Q: The target is a sporulation protein from Eubacteriales: MRGQKNDDVTRTDSAGVFADALGGETLLTLIGTRAVHIENYRSILVYTDSEIRIQCRHYILSVSGKKLKICYYDKDEMKISGRLEVIRFE

The starting antibody Fv is: VH: QVQLVQSGAEVKKPGASVKVSCKASGYTFTIYNIHWVRQAPGQGLEWMGRISPMIGLTKYAPRLQDRVTMTRDTSTSTVYMELSSLRSEDTAVYYCARYENSDPNSYWGQGTTVTVSS VL: DVVMTQSPLSLPVTLGQPASISCKSSQSVKSYFGGNYLHWFQQRPGQSPRRLIYKTSNRDSGVPDRFSGSGSGTDFTLKISRVEAEDVGVYYCMQSDEDSSTFGQGTRLEIK

Co-folded model of the target and the binder:
Amino acid sequence: MRGQKNDDVTRTDSAGVFADALGGETLLTLIGTRAVHIENYRSILVYTDSEIRIQCRHYILSVSGKKLKICYYDKDEMKISGRLEVIRFE
Amino acid sequence: QVQLVQSGAEVKKPGASVKVSCKASGYTFTIYNIHWVRQAPGQGLEWMGRISPMIGLTKYAPRLQDRVTMTRDTSTSTVYMELSSLRSEDTAVYYCARYENSDPNSYWGQGTTVTVSS
Amino acid sequence: DVVMTQSPLSLPVTLGQPASISCKSSQSVKSYFGGNYLHWFQQRPGQSPRRLIYKTSNRDSGVPDRFSGSGSGTDFTLKISRVEAEDVGVYYCMQSDEDSSTFGQGTRLEIK
Repeated sequence: MRGQKNDDVTRTDSAGVFADALGGETLLTLIGTRAVHIENYRSILVYTDSEIRIQCRHYILSVSGKKLKICYYDKDEMKISGRLEVIRFE
Repeated sequence: QVQLVQSGAEVKKPGASVKVSCKASGYTFTIYNIHWVRQAPGQGLEWMGRISPMIGLTKYAPRLQDRVTMTRDTSTSTVYMELSSLRSEDTAVYYCARYENSDPNSYWGQGTTVTVSS
Repeated sequence: DVVMTQSPLSLPVTLGQPASISCKSSQSVKSYFGGNYLHWFQQRPGQSPRRLIYKTSNRDSGVPDRFSGSGSGTDFTLKISRVEAEDVGVYYCMQSDEDSSTFGQGTRLEIK
């Protein structure tokens, strides 16, 4: 695993490189079961109030639940709120 | 060579509507937000709203939300800002801009002058 | 409704001297998930605005390193270590969150 993901990848070749040293891995931060913050995604594939599907580098992230909505997003991050029930990697 | 090219100047009467376009090129249109910012003569900047083109998600400044509508056409990579019920205080230069919270690159349109006069 | 207050509103500076602009928010600017951030913009005479600093302290690409931002909570500062002639213009802070953004009223920087 190179330029990747799951440890604190603070390399010395440049600060900017270490800020994204997870190699484009998608970062999920759950705020209980009511919200998830998503970083380093590529695109939104499906947007409904029961399922939101997000294209990531190597998989599709599926967020399933009720009253789901995207609160905001930009190129690098988004926030999904609602009743989160299932998070699946496909 | 990211570019945002806006439509030309407009002269309108009070009570009318104006629709300003912003055509984007040089990047993948759907993955970046477009913001609208205006500036009345001799005044500061006022954020009007943003549109997220992939799903058309909009957020508007509370002062303007009853009068502003932002839309996009993904087939032409163009964002539109429409302001209705125009008043003389809506006379301003209107800018579109592409900037993100975590991207060090930002780009601005050339501005569109809208003049509201009786 | 967030109010952003800048001081001073007018800032005459001698070339080569430092400049400092204050921005105060009526509400805490929280950077903990959810896109609640503070940014700085510059508008040179006759030009479109441009962003200088995003998320308190990060310089936009192409912005000289004489510009720096700092602060937290409600108090934020933009500094120019040595003012150059090209720095003439109006400087704005802006708070953004997931719903909206708010500019300060602006600080006009002039060369004495």

A: All structures and binding outcomes here are computed predictions, not assay results.

Q: Numbering each chain sequentially, heavy M54 in CDR-H2 rests against target I44 and makes a backbone hydrogen bond to target Y73. Does heavy M54L make a better or a worse binder?

A: Neither; predicted binding stays comparable, so the start remains the working design. Leucine only grazes target Y73, while light F33 gains a backbone hydrogen bond to target H37. The methionine seems dispensable.

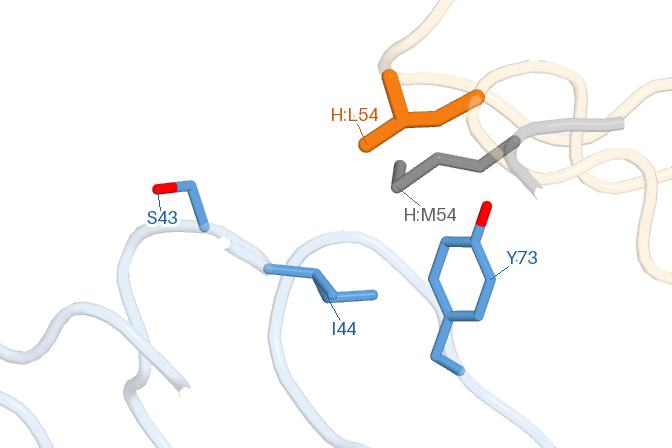
Heavy M54L is shown by target S43, I44 and Y73, with the old side chain gray, the new one orange and target residues blue. Throughout, dashed lines are the polar contacts of just the one model drawn; some don't hold up in repeat predictions, and the text doesn't count them.

Q: Light G35 in CDR-L1 makes a backbone hydrogen bond to target Y72. After light G35L, how well does the antibody bind?

A: Better than before, by prediction, and this becomes the working design. Leucine lies against target H37, Y72 and E77, probably filling space that glycine leaves empty. Heavy N101 also gains a hydrogen bond to target E77, while light F33 leaves target H37.

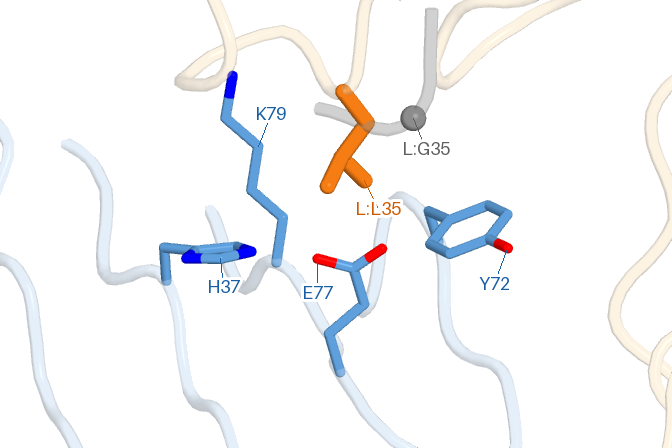
Light G35L is shown with target H37, Y72, E77 and K79.

Q: Heavy D103 in CDR-H3 forms a salt bridge with target K75, and light G34 in CDR-L1 grazes target K79. Heavy D103S with light G34S: good idea or bad?

A: Neither, really. Predicted binding holds steady, and neither is kept. In a shifted pose, heavy S103 hydrogen-bonds to target D76 and light S34 brushes target E39. New contacts may offset the lost salt bridge.

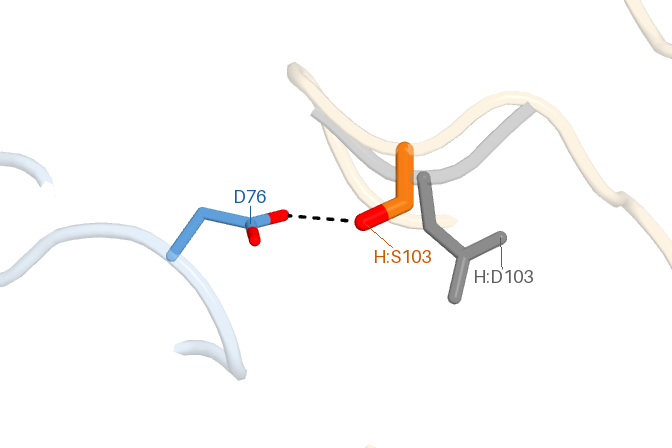
Heavy D103S is overlaid on the new pose beside target D76.

Q: Light T56 in CDR-L2 has no stable target contact. Following light T56I, how does binding compare with the working design?

A: It is predicted to be better, and the mutation is kept. Isoleucine makes no lasting contact either, and heavy N101 loses its hydrogen bond to target E77. The contacts do not explain this gain.

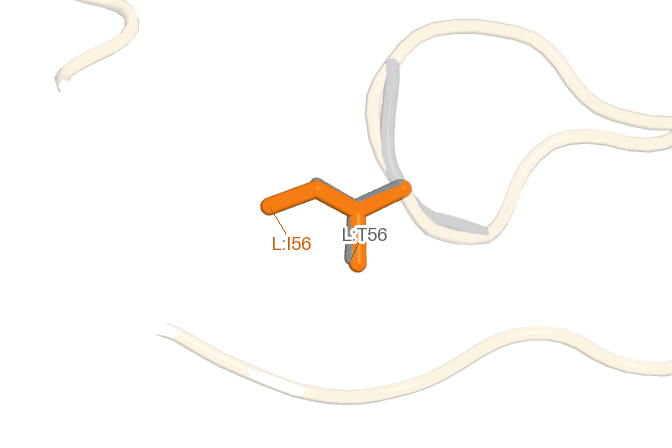
Light T56I is shown with no target residue close enough to draw.

Q: Heavy S52 in CDR-H2 meets target Y73 through packing and a backbone hydrogen bond. Should I prioritize heavy S52Y?

A: No; predicted binding falls, so serine stays. Tyrosine touches target I44 and Y73 and hydrogen-bonds to the former's backbone. But the pose shifts, heavy N33 loses its contacts with target Y73 and D74, and heavy R50 moves from target Y72 to Y73. The ring's bulk probably displaces its neighbors.

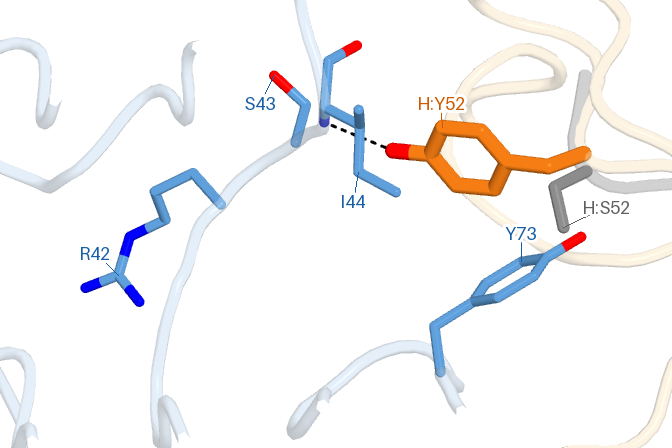
Heavy S52Y is overlaid on the new pose near target R42, S43, I44 and Y73.

Q: Heavy N33 in CDR-H1 hydrogen-bonds to target Y73's backbone and touches target D74. Heavy L57 in CDR-H2 lies on target I70 and Y73, and light Y32 in CDR-L1 has no stable contact. Does combining heavy N33R, heavy L57I and light Y32P tighten binding?

A: No, modelled binding is weaker, and all are dropped. The antibody sits differently: arginine touches target Y72 and forms salt bridges with target D74 and E77, isoleucine meets target D76, and proline grazes target Y73. The new bridges apparently cannot replace the old arrangement, though no single mutation can be blamed.

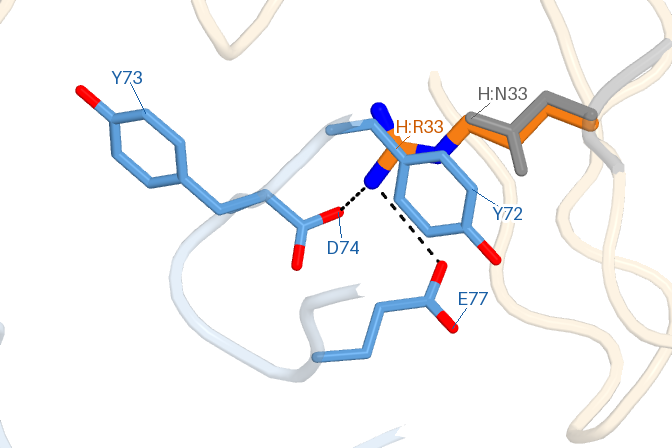
Heavy N33R is overlaid on the new pose near target Y72, Y73, D74 and E77.

Q: Heavy I55 in CDR-H2 nestles among target I44, Y47 and Y73, with a backbone hydrogen bond to the last. Light L35 touches target H37, Y72, E77 and K79. Do heavy I55W and light L35I make a better or a worse binder?

A: A far worse one, by prediction, so neither is kept. No reliable pose emerges. Tryptophan may be too large, or isoleucine's branching may fit poorly; their effects cannot be separated.

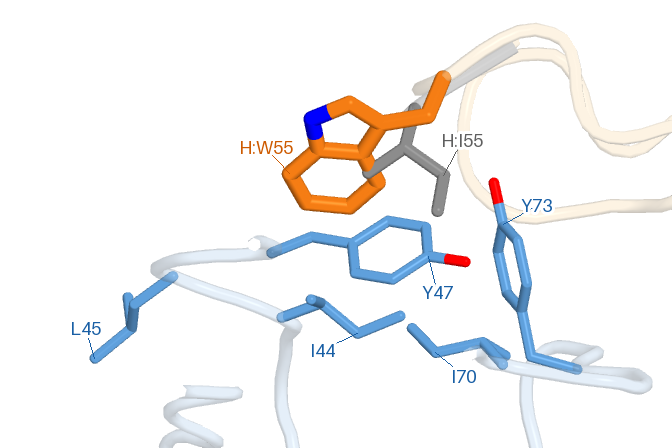
Heavy I55W is shown with target I44, L45, Y47, I70 and Y73.

Q: Heavy S52 contacts target Y73, while light S31 in CDR-L1 has no stable partner. After heavy S52Y with light S31Y, how well does the antibody bind?

A: Less well, the predictions say, and the working design stands. Light Y31 reaches target Y72, but heavy Y52 again engages target I44 and Y73 in a shifted pose that costs heavy N33 its contacts. The resemblance to heavy S52Y alone suggests the same cause.

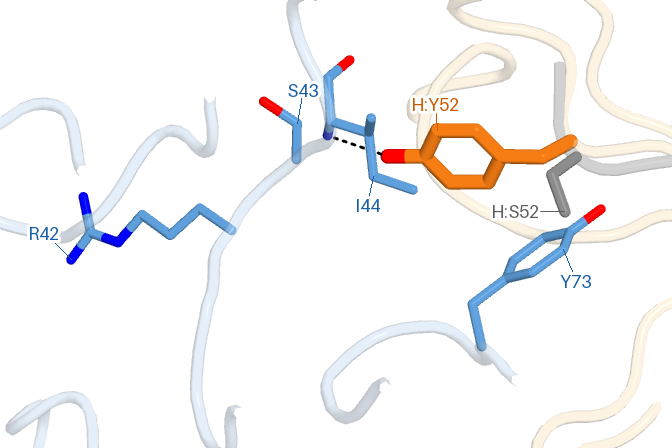
Heavy S52Y is overlaid on this design's pose near target R42, S43, I44 and Y73.

Q: Heavy N101 in CDR-H3 hydrogen-bonds to target Y72, and light N58 in CDR-L2 skims target T10, R11 and D13. Heavy N101Y with light N58E: good idea or bad?

A: Bad idea; predicted binding drops sharply, and both are discarded. There is no trustworthy pose to interpret. A ring might crowd the asparagine's polar site, but the added charge could also matter.

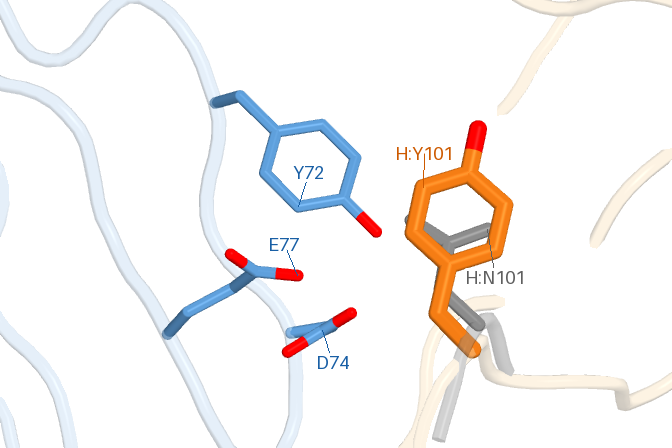
Heavy N101Y is overlaid on the earlier pose near target Y72, D74 and E77.

Q: Heavy D103 still pairs with target K75. Following heavy D103R, how does binding compare with the working design?

A: It is predicted to be far worse, so aspartate stays. No dependable pose is found. Since serine is tolerated here alongside light G34S, a bulky positive group beside target K75 is a likelier cause than the missing salt bridge alone.

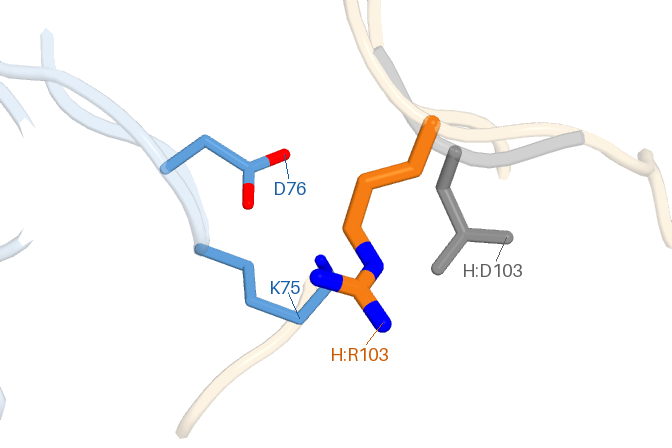
Heavy D103R is overlaid on the earlier pose near target K75 and D76.

Q: Heavy N33 contacts target Y73 and D74, heavy G56 in CDR-H2 grazes target Y73, and light S31 has no stable partner. Should I prioritize heavy N33R, heavy G56D and light S31H together?

A: No; predicted binding falls steeply, and none is kept. None of the new residues holds a contact. The pose shifts, heavy S52 and I55 lose their backbone hydrogen bonds to target Y73, and heavy R50 leaves target Y72. Both designs with heavy N33R fare poorly, but neither isolates it.

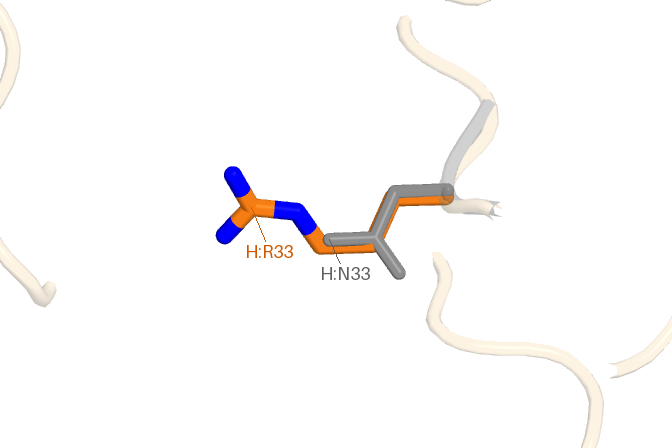
Heavy N33R is overlaid on the new pose, with no target residue near enough to draw.

Q: Light S31 still has no lasting contact. Does light S31P bind more tightly than the working design?

A: No, about as tightly in the predictions, and it is not kept. Proline also lacks a stable contact, which may explain the tolerance. Heavy N101 regains its hydrogen bond to target E77 without evident benefit.

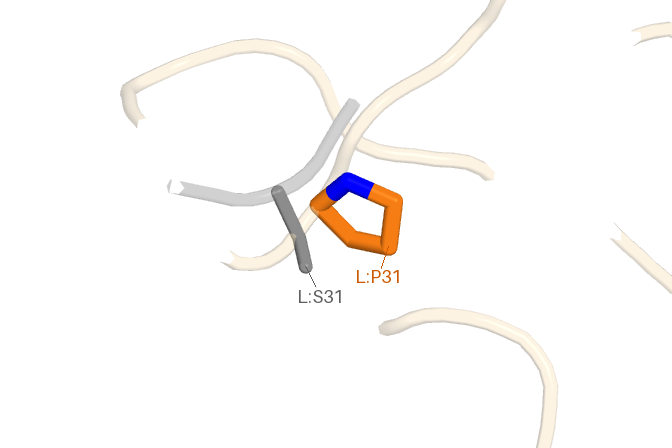
Light S31P is shown with no target residue within drawing range.

Q: Heavy S102 in CDR-H3 rests on target D76, and light Y32 has no stable partner. Do heavy S102N and light Y32I make a better or a worse binder?

A: A better one, as computed, and both join the working design. Asparagine keeps target D76 and adds a hydrogen bond to target E77, while isoleucine brushes target T29. Heavy L57 gains target Y72, and heavy E100 loses a hydrogen bond to target K75's backbone. Asparagine's longer polar reach may help, but the credit belongs to the pair.

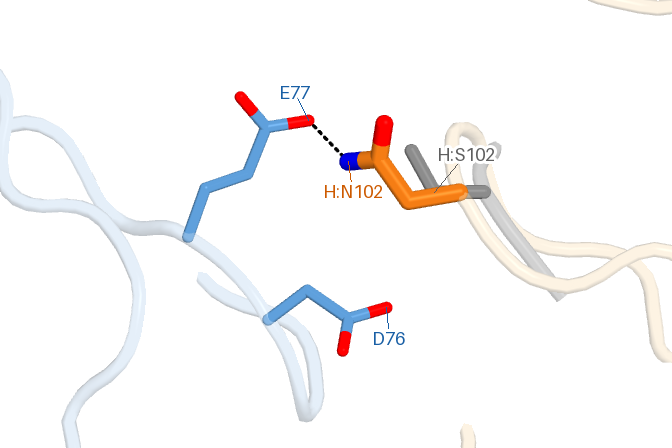
Heavy S102N is shown with target D76 and E77.

Q: In CDR-H2, heavy M54 now meets target Y73 through packing and a backbone hydrogen bond, while heavy T58 has no stable contact. Heavy N102 touches target D76 and E77. After heavy M54L, T58I and N102Y, how well does the antibody bind?

A: Better than before, by prediction, and all are kept. Tyrosine lies against target D76 and E77 and hydrogen-bonds to target E39. Leucine touches target Y73, and isoleucine has no lasting partner. As the pose shifts, heavy E100 gains a salt bridge with target K75, and heavy I55 and L57 reach target I70 and C71, respectively. Heavy S52 and I55 lose some earlier contacts with target Y73. The tyrosine plausibly contributes, though its effect is not isolated.

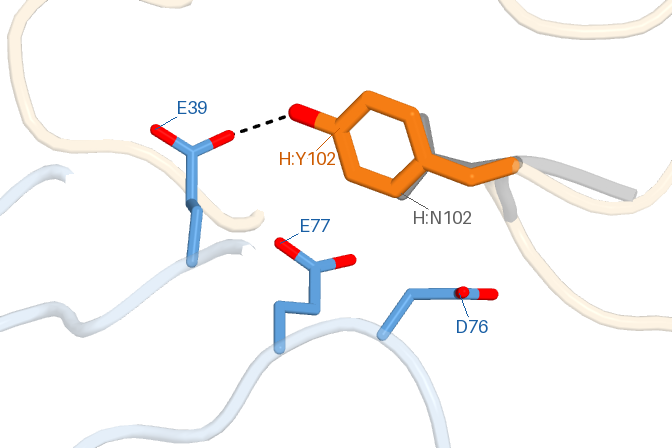
Heavy N102Y is shown with target E39, D76 and E77.

Q: Heavy R50 in CDR-H2 leans on target Y72. Heavy R50M: good idea or bad?

A: Bad idea; predicted binding drops, so arginine stays. Methionine still touches target Y72, but heavy E100 trades its salt bridge with target K75 for a backbone hydrogen bond. Heavy L57 loses target C71, whose backbone now bonds to heavy K59. Arginine's charge may help organize the surrounding contacts.

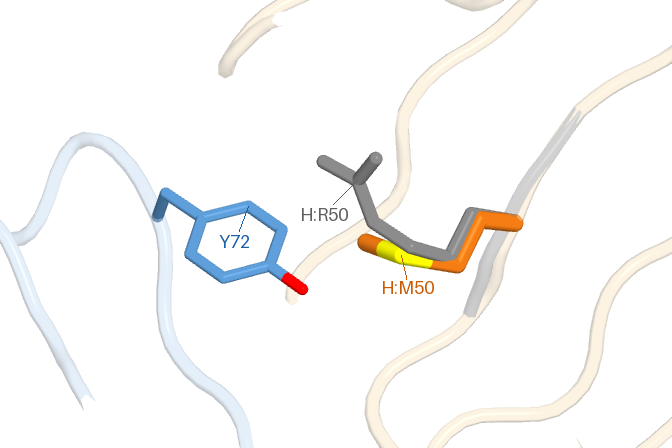
Heavy R50M is overlaid on the new pose beside target Y72.

Q: Which design is best overall?

A: The one carrying heavy M54L, T58I and S102Y with light Y32I, G35L and T56I. It is predicted to bind far better than the start, with a confidently modelled interface: VH: QVQLVQSGAEVKKPGASVKVSCKASGYTFTIYNIHWVRQAPGQGLEWMGRISPLIGLIKYAPRLQDRVTMTRDTSTSTVYMELSSLRSEDTAVYYCARYENYDPNSYWGQGTTVTVSS VL: DVVMTQSPLSLPVTLGQPASISCKSSQSVKSIFGLNYLHWFQQRPGQSPRRLIYKISNRDSGVPDRFSGSGSGTDFTLKISRVEAEDVGVYYCMQSDEDSSTFGQGTRLEIK

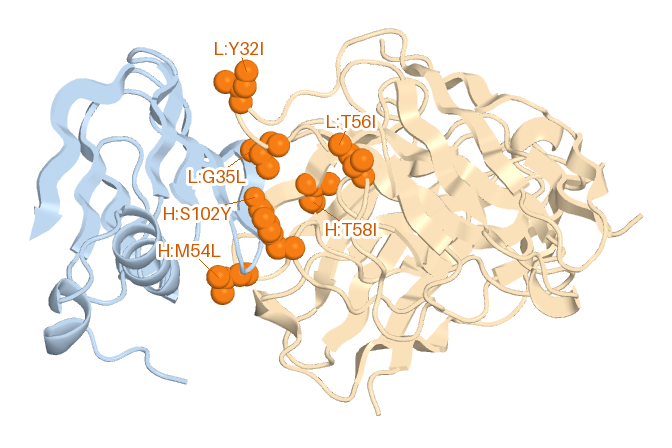
The final complex shows the target in pale blue, the antibody in pale orange and the mutated side chains as orange spheres.

Q: What does this target want from a binder?

A: The predictions favor aliphatic side chains around target Y72 and Y73: leucine at light 35, heavy 54 and heavy 57, and isoleucine at heavy 55. Small polar heavy N33 and S52 bond to target Y73's backbone, while heavy R50 lies against target Y72.

For the charged patch nearby, they favor acidic heavy E100 and D103 at target K75, and light E98 at target K79. Neutral hydrogen-bonding residues, heavy N101, heavy Y102 and light Y37, suit target E77 and E39.

They disfavor tyrosine at heavy 52, arginine at heavy 103 and methionine at heavy 50. Heavy N33R, I55W and N101Y are suspect, though seen only in combinations. New contacts appear to be worth little when they cost the hold on target Y73's backbone.